Target, the Gene 61 protein of a Mycobacterium phage: MRRVLITGSRVWKDRTTVWDALADELHRSPYGLVVVHGGARGADDIADRWAWGMRQEGFNVTPELHRADWEWHGKKAGVLRNIEMVRAGADVCLAFPLGRSVGTRHCMREAQKAGIPVINFGDKP

Starting antibody Fv: VH: QVQLVQSGAEVKKPGASVKVSCKAFGYTFILYLIHWVRQAPGQGLEWVGWIKPYDGNTNYAQKFQGRVTMTRDTSISTAYMELSRLRSDDTAVYYCARSYLFFLDFFIWGQGTMVTVSS VL: DIQMTQSPSSVSASVGDRVTIACRASESVGNNLNWYQQRPGKAPQLLIYAASDLESGVPSRFSGSGSGTDFTLTINSLQPEDFATYYCQQSGKYPFTFGGGTKLEIK

Structure prediction before any mutation:
């Protein structure tokens, strides 16, 4: 199954950009799609909604949630979650940064280091 | 660029049939719905139905049941609407429009096809 | 069928004005209410979905509110390109139905 890593701003609101990008990835996948995300608001939530909507329509789409453990890791939780998601593996990273988006850009850099192609749909650095 | 491009204007006599095409560009045709909506001259909008290109399933407004047939050809990313036993009050611009499968708003529209039914 | 009633049927306004358009459904549609703009000779374009959410690329001067049966489209600080006809549409129950339209004209 093709694995798509989602990272993006917690204030991302443009569902069309996220959903159309995911539909294109599903089309490229002969066996289905895994949507890997961190469970945050914004881009993650929009992607999760698409995954469940397509699943209800009978498509082989599986959300894979990696929540940050803020209680155990404190300020490091977001960074550790991003490293975990990248280590779980992905065929592509779809990024939706707005402004600084420190967490999003961290995830983008980790994906690049791991050899995962990153497609940026948001603000440039 | 995401776009829906429709076939050209048609002039028909009462009792005939018309088949309008809607070709999709720039997106994955089978993963979205195609709706058909018509607008009589100087009037508002009327939903005719939808087709799911993935499997060919359709849903027609009851008013058109028995007279409308929606089909598609996934190899050329094209949807079709055929309306039979035409009468003068079928004169309208016929639009195709795209929605998500699970969220039924019409966010991309074709340019419209004028169908004129006159005796 | 759910009947959608728009008011007013037309309104005259100037660039910079604030305009409010109302839409009433004959029975509850929850938040399954969309707003479209149609310029003369053009296809409709989606402005607002789910009663209040802006579609991608729609200027922030457009806003939608309401739920159930009563809905409002508001346009703040009208621009020349906003003079068009506006339609509400419910997607809560088949068949999907549209309001009769509100024509917004330059004063």
């Amino acid at each position: 199954m093709r694995r798509v890593l989602i990272t993006g701003s917690r204030v991302w609101k443009d569902r069309t950009t996220v959903w159309d990008a995911l539909a294109d990835e599903l089309h490229r996948s002969p066996y289905g799609l895994v949507v890997v995300h961190g469970g945050a608001r914004g881009a993650d939530d929009i992607a999760d909604r698409w995954a469940w909507g397509m699943r209800q329509e009978g498509f082989n789409v599986t959300p894979e949630l990696h929540r940050a453990d803020w209680e155990w890791h404190g300020k490091k939780a977001g960074v550790l979650r991003n490293i975990e998601m990248v280590r779980a593996g992905a065929d592509v990273c779809l990024a939706f940064p707005l402004g600084r988006s420190v967490g999003t850009r961290h995830c983008m850099r980790e994906a690049q280091k791991a050899g995962i192609p990153v497609i940026n749909f948001g603000d440039k650095p | 660029q995401v776009q829906l491009v429709q076939s050209g204007a048609e002039v028909k006599k009462p009792g005939a049939s018309v088949k309008v095409s809607c070709k999709a560009f720039g997106y994955t045709f089978i993963l979205y719905l195609i709706h058909w909506v018509r607008q009589a001259p100087g009037q508002g909008l009327e939903w005719v139905g939808w087709i799911k290109p993935y499997d060919g399933n359709t849903n027609y407004a009851q008013k058109f049941q028995g007279r409308v047939t929606m089909t598609r050809d996934t190899s050329i990313s094209t949807a079709y609407m055929e309306l039979s036993r035409l009468r003068s009050d079928d004169t309208a611009v016929y639009y195709c429009a795209r929605s998500y499968l699970f969220f039924l708003d019409f966010f991309i529209w074709g340019q419209g096809t004028m169908v004129t039914v006159s005796s | 069928d759910i009947q959608m009633t728009q008011s007013p049927s037309s309104v005259s306004a100037s660039v910079g004005d604030r305009v409010t358009i109302a839409c009433r459904a004959s029975e509850s549609v929850g938040n399954n209410l969309n707003w479209y703009q149609q310029r003369p000779g053009k296809a409709p374009q989606l402005l607002i979905y789910a009663a209040s959410d802006l579609e991608s690329g729609v200027p922030s001067r457009f806003s939608g509110s309401g739920s159930g049966t009563d809905f409002t489209l508001t346009i703040n600080s009208l621009q020349p390109e906003d003079f068009a006809t506006y339609y509400c549409q419910q997607s809560g129950k088949y068949p999907f139905t549209f309001g009769g339209g509100t024509k917004l004209e330059i004063k």

The site was mostly helical. It combined a hydrophobic surface (Trp19, Ala23, Leu26, Trp50, Gly53, Met54, Phe59) with polar and charged residues (Asp14, Arg15, Thr16, Asp20, Asp24, His27, Arg49, Glu57). Target residues appear here without a prefix, while antibody residues carry H: or L: for the heavy or light chain, each numbered sequentially.

In the starting model, CDR-H3 laid H:Tyr100, H:Leu101, H:Phe102 and H:Phe103 across the hydrophobic surface. Salt bridges joined H:Arg98 to Asp20, H:Lys52 to Glu57, and both H:Asp105 and L:Glu55 to Arg15. All structures and binding outcomes were computational predictions, and none was measured.

Variant 1 combined H:Y54L, H:F107N and L:N31K. H:Tyr54 in CDR-H2 had rested against Phe59, while H:Phe107 and L:Asn31 had no stable contact with the target. Predicted binding improved, and this became the working design. H:Leu54 stayed on Phe59, H:Asn107 grazed Arg15, and L:Lys31 remained unengaged. H:Tyr100 gained a hydrogen bond to Thr16, though H:Leu31 left Met54 and H:Phe103 left Arg49. These shifts did not reveal which change mattered.

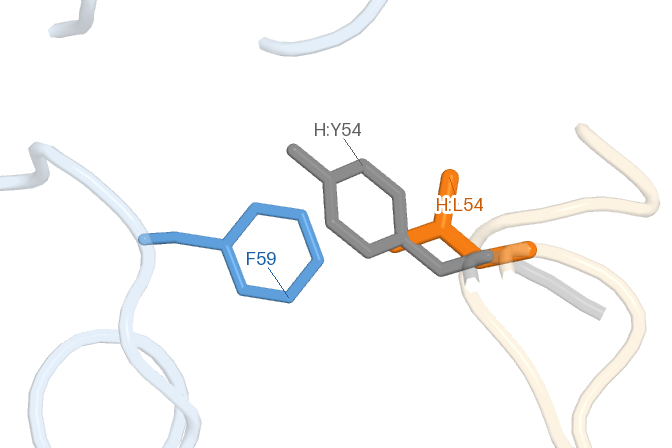
H:Y54L beside Phe59, with the old side chain in gray, the new one in orange and the target in blue. Dashes in these pictures mark polar contacts in a single prediction; the discussion ignores those that don't recur across predictions.

Variant 2 made the single change H:R98K at the base of CDR-H3, where arginine had formed a salt bridge with Asp20. Predicted affinity decreased. Lysine only brushed Asp20, and the hydrogen bonds from H:Thr28 to Asp24 and H:Tyr100 to Thr16 disappeared. Positive charge alone seemed insufficient, probably because the pairing needed the reach and broad hydrogen-bonding edge of arginine's guanidinium group.

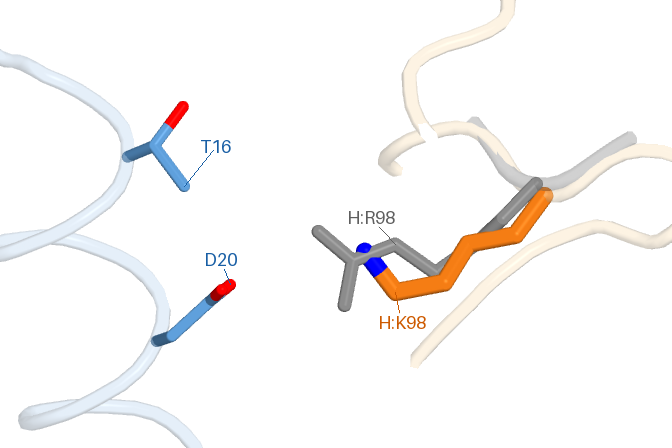
H:R98K with Thr16 and Asp20 of the target.

Variant 3 introduced L:E55Y in CDR-L2, replacing a glutamate that paired with Arg15 and hydrogen-bonded to Thr16. Predicted binding was essentially unchanged, and the glutamate was kept. Tyrosine lay against Thr16, which gained a hydrogen bond from L:Ser56 and lost that from H:Tyr100, while H:Phe103 met Arg15. The new contacts may have offset the missing salt bridge.

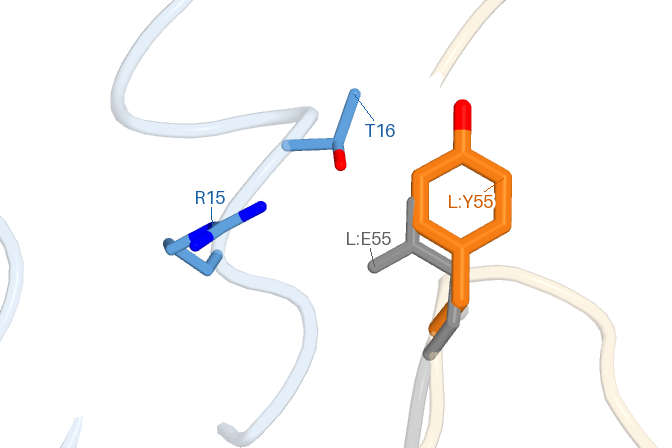
L:E55Y shown with Arg15 and Thr16.

Variant 4 paired H:I30T with H:L101I. H:Ile30 had only skimmed His27, whereas H:Leu101 sat against Met54, Glu57 and Phe59. The modelled interface was about as good as before, and neither change was adopted. H:Thr30 lay just within reach of Phe59, and H:Ile101 held Glu57 and Phe59 but not Met54. Position H:101 appeared to tolerate a differently branched hydrophobic side chain.

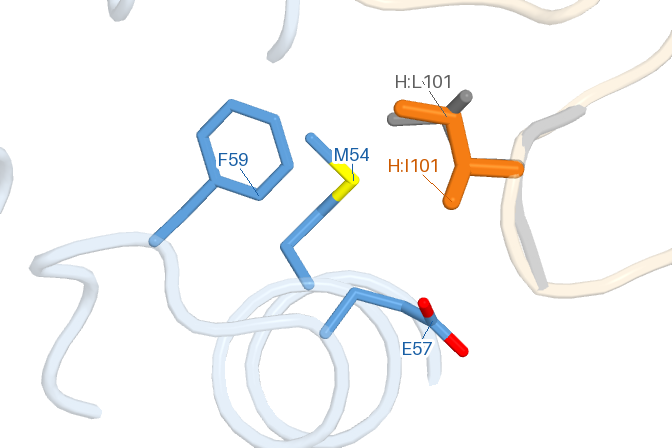
H:L101I among Met54, Glu57 and Phe59.

Variant 5 carried H:L101R, H:N107Y and L:Y49E. The leucine had contacted Met54, Glu57 and Phe59, the asparagine had grazed Arg15, and the framework residue L:Tyr49 had leaned on that same arginine. Predicted binding was greatly reduced. The complex could not be modelled reliably, so no new contacts could be assigned. Placing a charge against Met54 and Phe59 was a plausible cost, but could not be separated from the other changes.

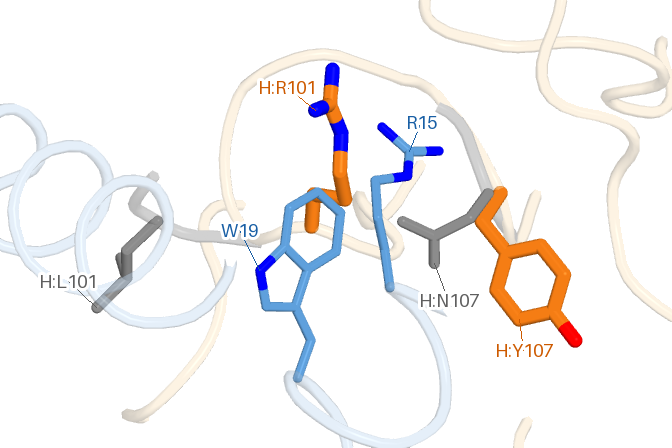
H:L101R and H:N107Y with Arg15 and Trp19, the old binder superimposed on the new pose.

Variant 6 changed that leucine alone, with H:L101K, at its seat on Met54, Glu57 and Phe59. The modelled interface deteriorated. Lysine lay along Glu57 and made a backbone hydrogen bond with it, but formed no salt bridge and gave up Met54 and Phe59. H:Tyr100 also shifted from Arg15 and Thr16 toward Trp50. Despite the nearby acid, hydrophobic coverage seemed more valuable here than positive charge.

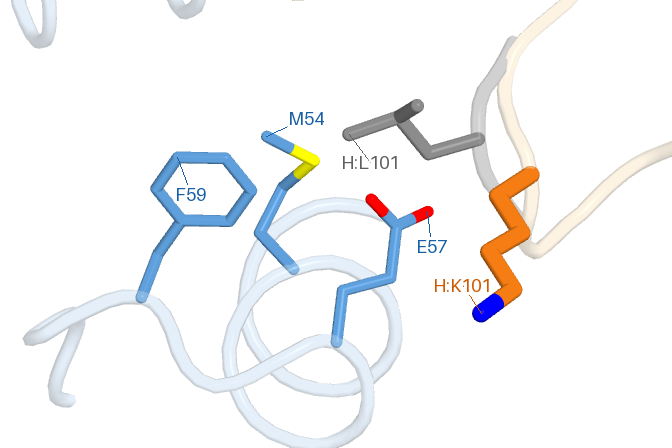
H:L101K with Met54, Glu57 and Phe59.

Variant 7 brought together H:L31V, H:Y32H and L:E55K. In CDR-H1, H:Leu31 had covered Ala23, Leu26 and Phe59, and H:Tyr32 had touched Ala23 and hydrogen-bonded to Asp20. L:Glu55 had held Arg15 and Thr16. Predicted affinity decreased sharply. H:Val31 traded Ala23 for Met54, H:His32 made only faint contact, and L:Lys55 disengaged. Repulsion between lysine and Arg15 could explain the contrast with the tolerated tyrosine at L:55, although the CDR-H1 changes may also have contributed.

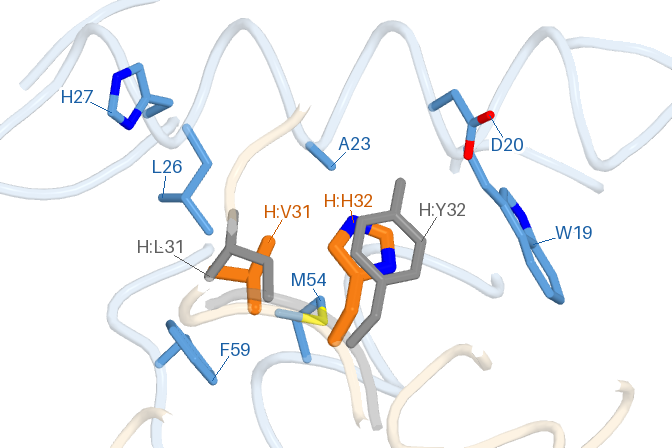
H:L31V and H:Y32H with target residues including Asp20, Ala23, Leu26, Met54 and Phe59.

Variant 8 comprised H:L31Y, H:F102V and L:S56N. H:Leu31 had lain on Ala23, Leu26 and Phe59, H:Phe102 on Trp19, Trp50, Gly53 and Met54, and L:Ser56 had hydrogen-bonded to Asp14. The combination was expected to hurt binding badly. Yet all three replacements kept those partners, and H:Tyr31 added His27 and Met54, though L:Glu55 lost its bond to Thr16. Valine may have underfilled the space by the tryptophans, or tyrosine crowded its site, but the contacts did not settle the cause.

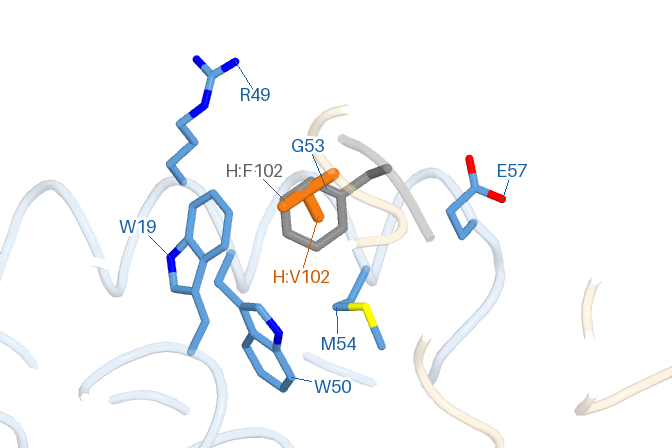
H:F102V amid Trp19, Arg49, Trp50, Gly53, Met54 and Glu57.

In variant 9, H:R98T and L:S56N replaced the arginine paired with Asp20 and the serine bonded to Asp14. The modelled interface deteriorated severely. H:Thr98 made no lasting contact, and L:Asn56 touched Lys13 and Asp14 without a hydrogen bond. CDR-H1 also loosened, with H:Thr28 leaving Asp24 and His27 and H:Leu31 leaving Leu26. Given variant 2, the lost salt bridge was the likelier cause.

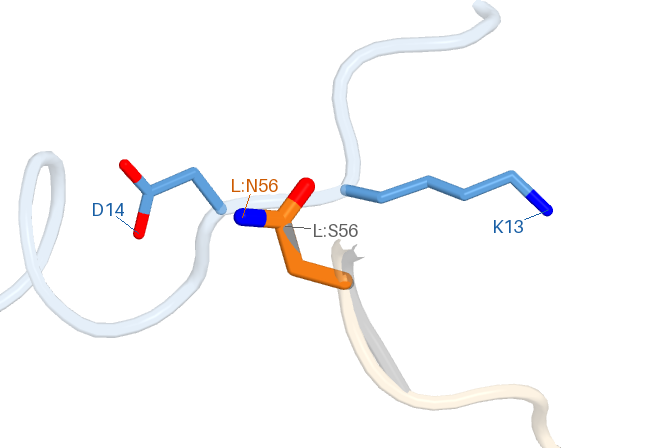
L:S56N near Lys13 and Asp14, with the old binder overlaid on the new pose.

Variant 10 joined H:Y32M and H:L54W. The tyrosine had hydrogen-bonded to Asp20 and contacted Ala23, and the leucine had rested on Phe59. Predicted binding improved slightly, and both changes entered the working design. H:Met32 only skimmed Asp20 and Ala23, H:Trp54 stayed on Phe59, and H:Tyr100 released Arg15 and Thr16. The broad indole ring might have covered Phe59 better, but the contacts offered no clear explanation for the gain.

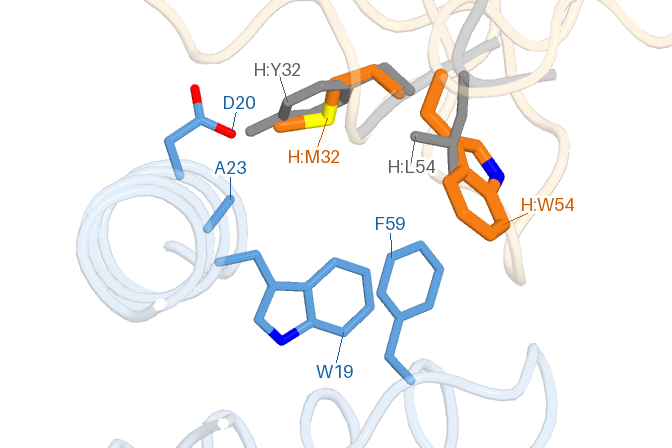
H:Y32M and H:L54W with Trp19, Asp20, Ala23 and Phe59.

Variant 11 applied H:L31S and H:F103E to the leucine on Ala23, Leu26 and Phe59 and the phenylalanine on Trp19. A slight decrease in predicted affinity followed. H:Ser31 made only glancing contact with Ala23 and Met54. H:Glu103 kept Trp19 and formed a salt bridge with Arg49, which H:Phe102 now also engaged. The new charge pair may have partly repaid the loss of hydrophobic packing in CDR-H1.

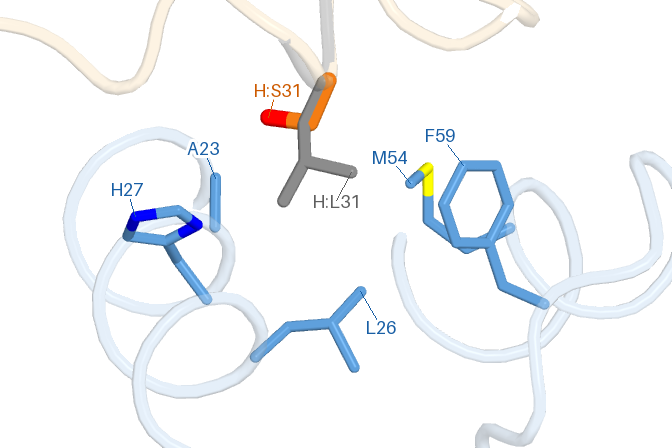
H:L31S facing Ala23, Leu26, His27, Met54 and Phe59.

Variant 12 contained H:R98N and L:S56H, at the residues that had met Asp20 and Asp14, respectively. Predicted binding was much reduced. H:Asn98 fell out of contact, while L:His56 remained against Asp14. New packing of H:Tyr100 on Thr16 and H:Phe103 on Arg15 evidently did not compensate. The likely problem was again a short, neutral side chain that could not pair with Asp20.

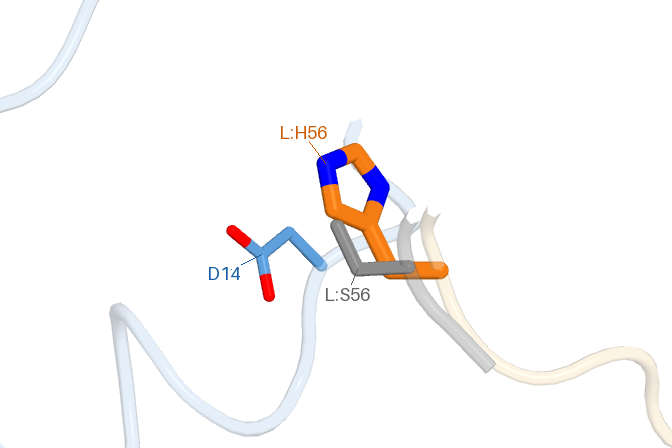
L:S56H next to Asp14.

Variant 13 introduced H:Y27W, H:Y100F and H:N107Y. H:Tyr27 had brushed Asp20 and Asp24, H:Tyr100 had lain on Trp19 and hydrogen-bonded to Asp20, and H:Asn107 had grazed Arg15. Predicted affinity decreased steeply. H:Trp27 pressed against Asp24, His27 and Arg28, apparently displacing H:Thr28 from its bond to Asp24 and its place on His27. H:Phe100 kept Trp19 but lacked the hydroxyl for Asp20, and H:Tyr107 met Thr16. Either the added bulk or the lost hydrogen bonds could have been responsible.

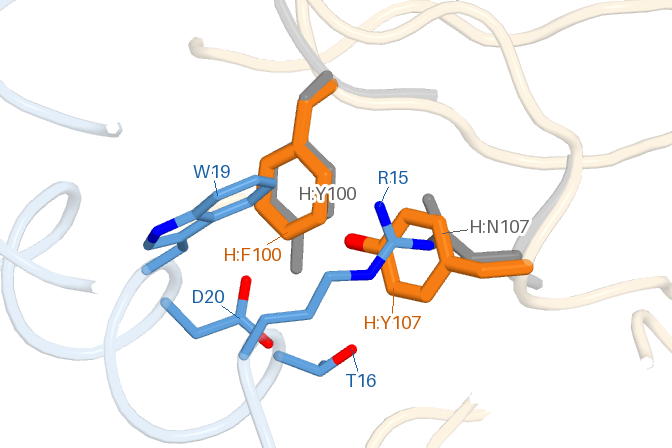
H:Y100F and H:N107Y with Arg15, Thr16, Trp19 and Asp20.

Variant 14 consisted of H:F103M, at the CDR-H3 phenylalanine that lay against Trp19. The modelled interface improved, and this became the working design. Methionine preserved the Trp19 contact, and H:Tyr100 regained its packing against Arg15. A flexible, unbranched hydrophobic side chain probably fitted beside the tryptophan more easily than a rigid ring, allowing the neighbouring loop residues to settle.

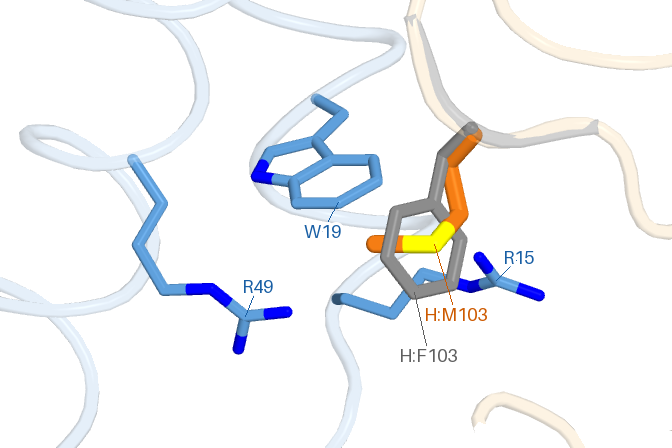
H:F103M shown with Arg15, Trp19 and Arg49.

In variant 15, H:N107Q lengthened the asparagine that lay at the fringe of Arg15. Predicted binding stayed about level, so asparagine remained. Glutamine reached Thr16 with a hydrogen bond, but H:Ile30 lost its packing on His27 and L:Ser56 its packing on Asp14. These may have cancelled out, and a peripheral hydrogen bond often adds little because it replaces one with water.

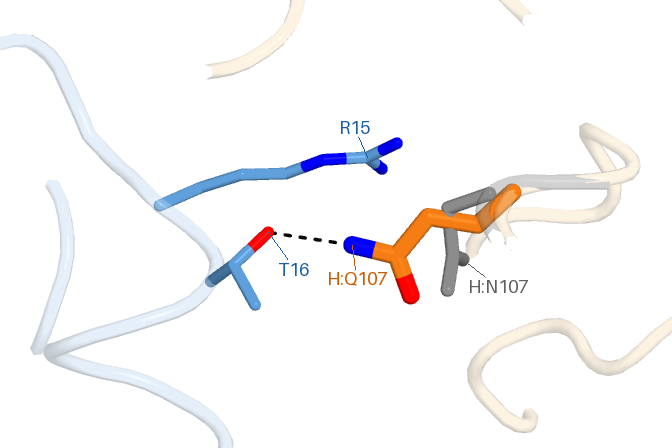
H:N107Q beside Arg15 and Thr16.

Variant 16 coupled H:Y100F with H:L101F. The tyrosine had contacted Arg15 and Trp19 and hydrogen-bonded to Asp20, and the leucine had covered Met54, Glu57 and Phe59. Predicted affinity hardly moved, and the pair was not carried forward. H:Phe100 lay on Arg15, Thr16 and Trp19, while H:Phe101 kept the leucine's partners. The hydroxyl thus seemed dispensable here, which cast suspicion on the other changes in variant 13, although H:Phe101 could have masked a loss.

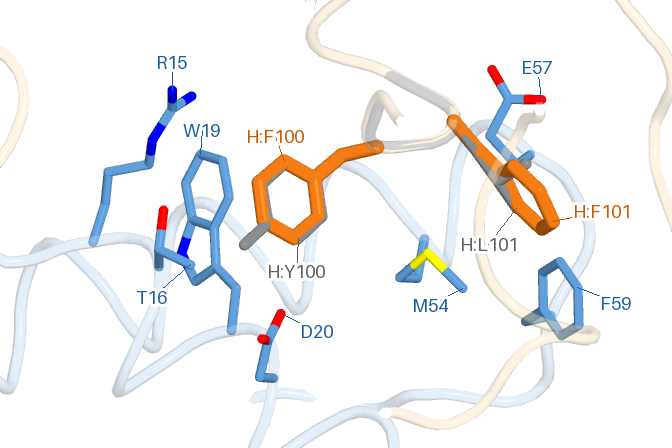
H:Y100F and H:L101F with Arg15, Thr16, Trp19, Asp20, Met54, Glu57 and Phe59.

Variant 17 combined H:R98Y, L:Y49Q and L:E55D. H:Arg98 had paired with Asp20, L:Tyr49 had leaned on Arg15, and L:Glu55 had bound Arg15 and Thr16. Together the changes were expected to hurt binding greatly. The antibody's placement was too uncertain for contacts to be read. The result fitted the earlier replacements of H:Arg98, though shortening the side chains around Arg15 may have added to the cost.

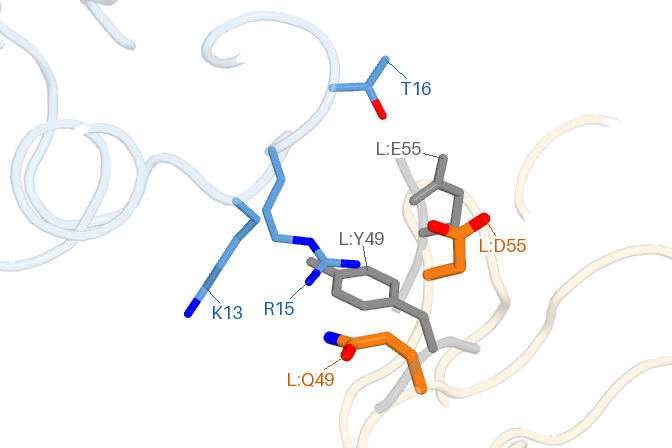
L:Y49Q and L:E55D with Lys13, Arg15 and Thr16.

Variant 18 made the change L:S56R, where serine had rested on Asp14 and hydrogen-bonded to it. Predicted binding was effectively unchanged, and serine stayed. Arginine formed a salt bridge with Asp14, touched Thr16 and hydrogen-bonded to Thr17. The cost of desolvating and immobilising a long, charged side chain may have consumed what those contacts offered.

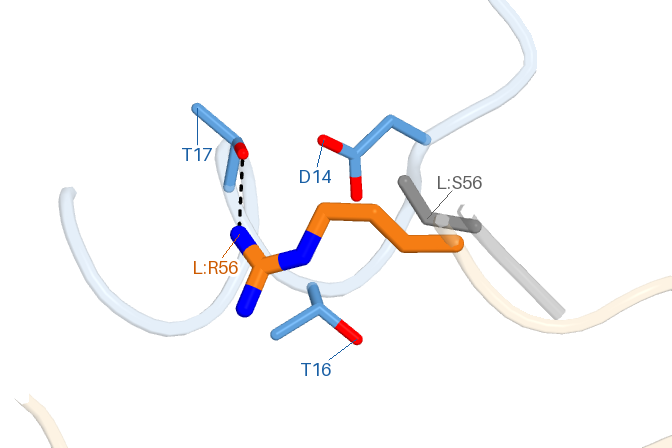
L:S56R alongside Asp14, Thr16 and Thr17.

Variant 19 carried H:W54Y, L:N32S and L:F96L. H:Trp54 had sat on Phe59, while neither light-chain residue had consistently reached the target. The modelled interface neither improved nor deteriorated appreciably, and the working design stood. H:Tyr54 kept the Phe59 contact, and L:Ser32 and L:Leu96 stayed unengaged. Phe59 appeared to accept several large hydrophobic partners without a strong preference.

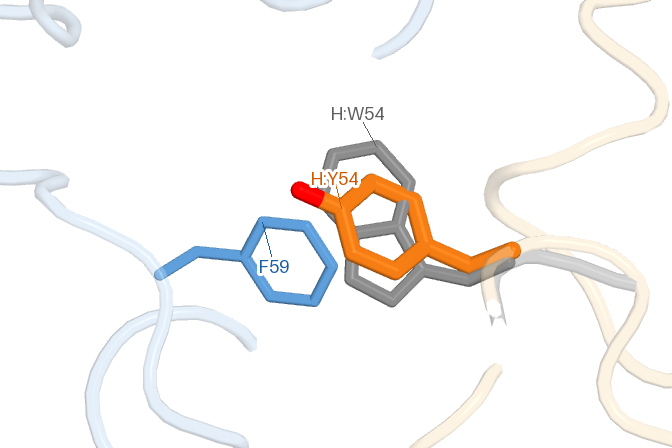
H:W54Y against Phe59.

The best design overall was variant 14, which differed from the start by H:Y32M, H:Y54W, H:F103M, H:F107N and L:N31K. Its predicted binding was greatly improved over the starting antibody, and its interface was modelled with confidence.

Final sequence: VH: QVQLVQSGAEVKKPGASVKVSCKAFGYTFILMLIHWVRQAPGQGLEWVGWIKPWDGNTNYAQKFQGRVTMTRDTSISTAYMELSRLRSDDTAVYYCARSYLFMLDFNIWGQGTMVTVSS VL: DIQMTQSPSSVSASVGDRVTIACRASESVGKNLNWYQQRPGKAPQLLIYAASDLESGVPSRFSGSGSGTDFTLTINSLQPEDFATYYCQQSGKYPFTFGGGTKLEIK

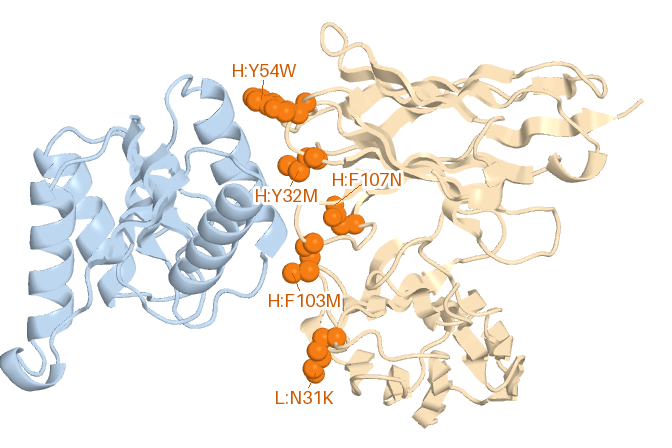
The whole final complex, with the target in pale blue, the antibody in pale orange and side chains that differ from the start as orange spheres.

The predictions favored a hydrophobic CDR-H3 flanked by well-placed charges. The clearest preference was arginine at H:98, opposite Asp20, since every variant lacking it had reduced predicted binding, even with lysine. At H:101, leucine, isoleucine or phenylalanine suited the surface around Phe59, and at H:103 methionine was preferred to phenylalanine against Trp19. The best models also kept an aromatic ring at H:100, phenylalanine at H:102 by Trp19 and Trp50, leucine at H:31 and a large hydrophobic residue at H:54, although that evidence came from combined changes.

Around this core, L:Tyr49, L:Glu55 and H:Asp105 held Arg15, and H:Lys52 paired with Glu57, though H:Asp105 and H:Lys52 were never varied. Extra polar contacts from H:107 or L:56 brought no predicted gain. The predictions argued against replacing H:Arg98 or putting positive charge at H:101 and, less certainly, against lysine at L:55, smaller side chains at H:31 or H:102, and added bulk at H:27.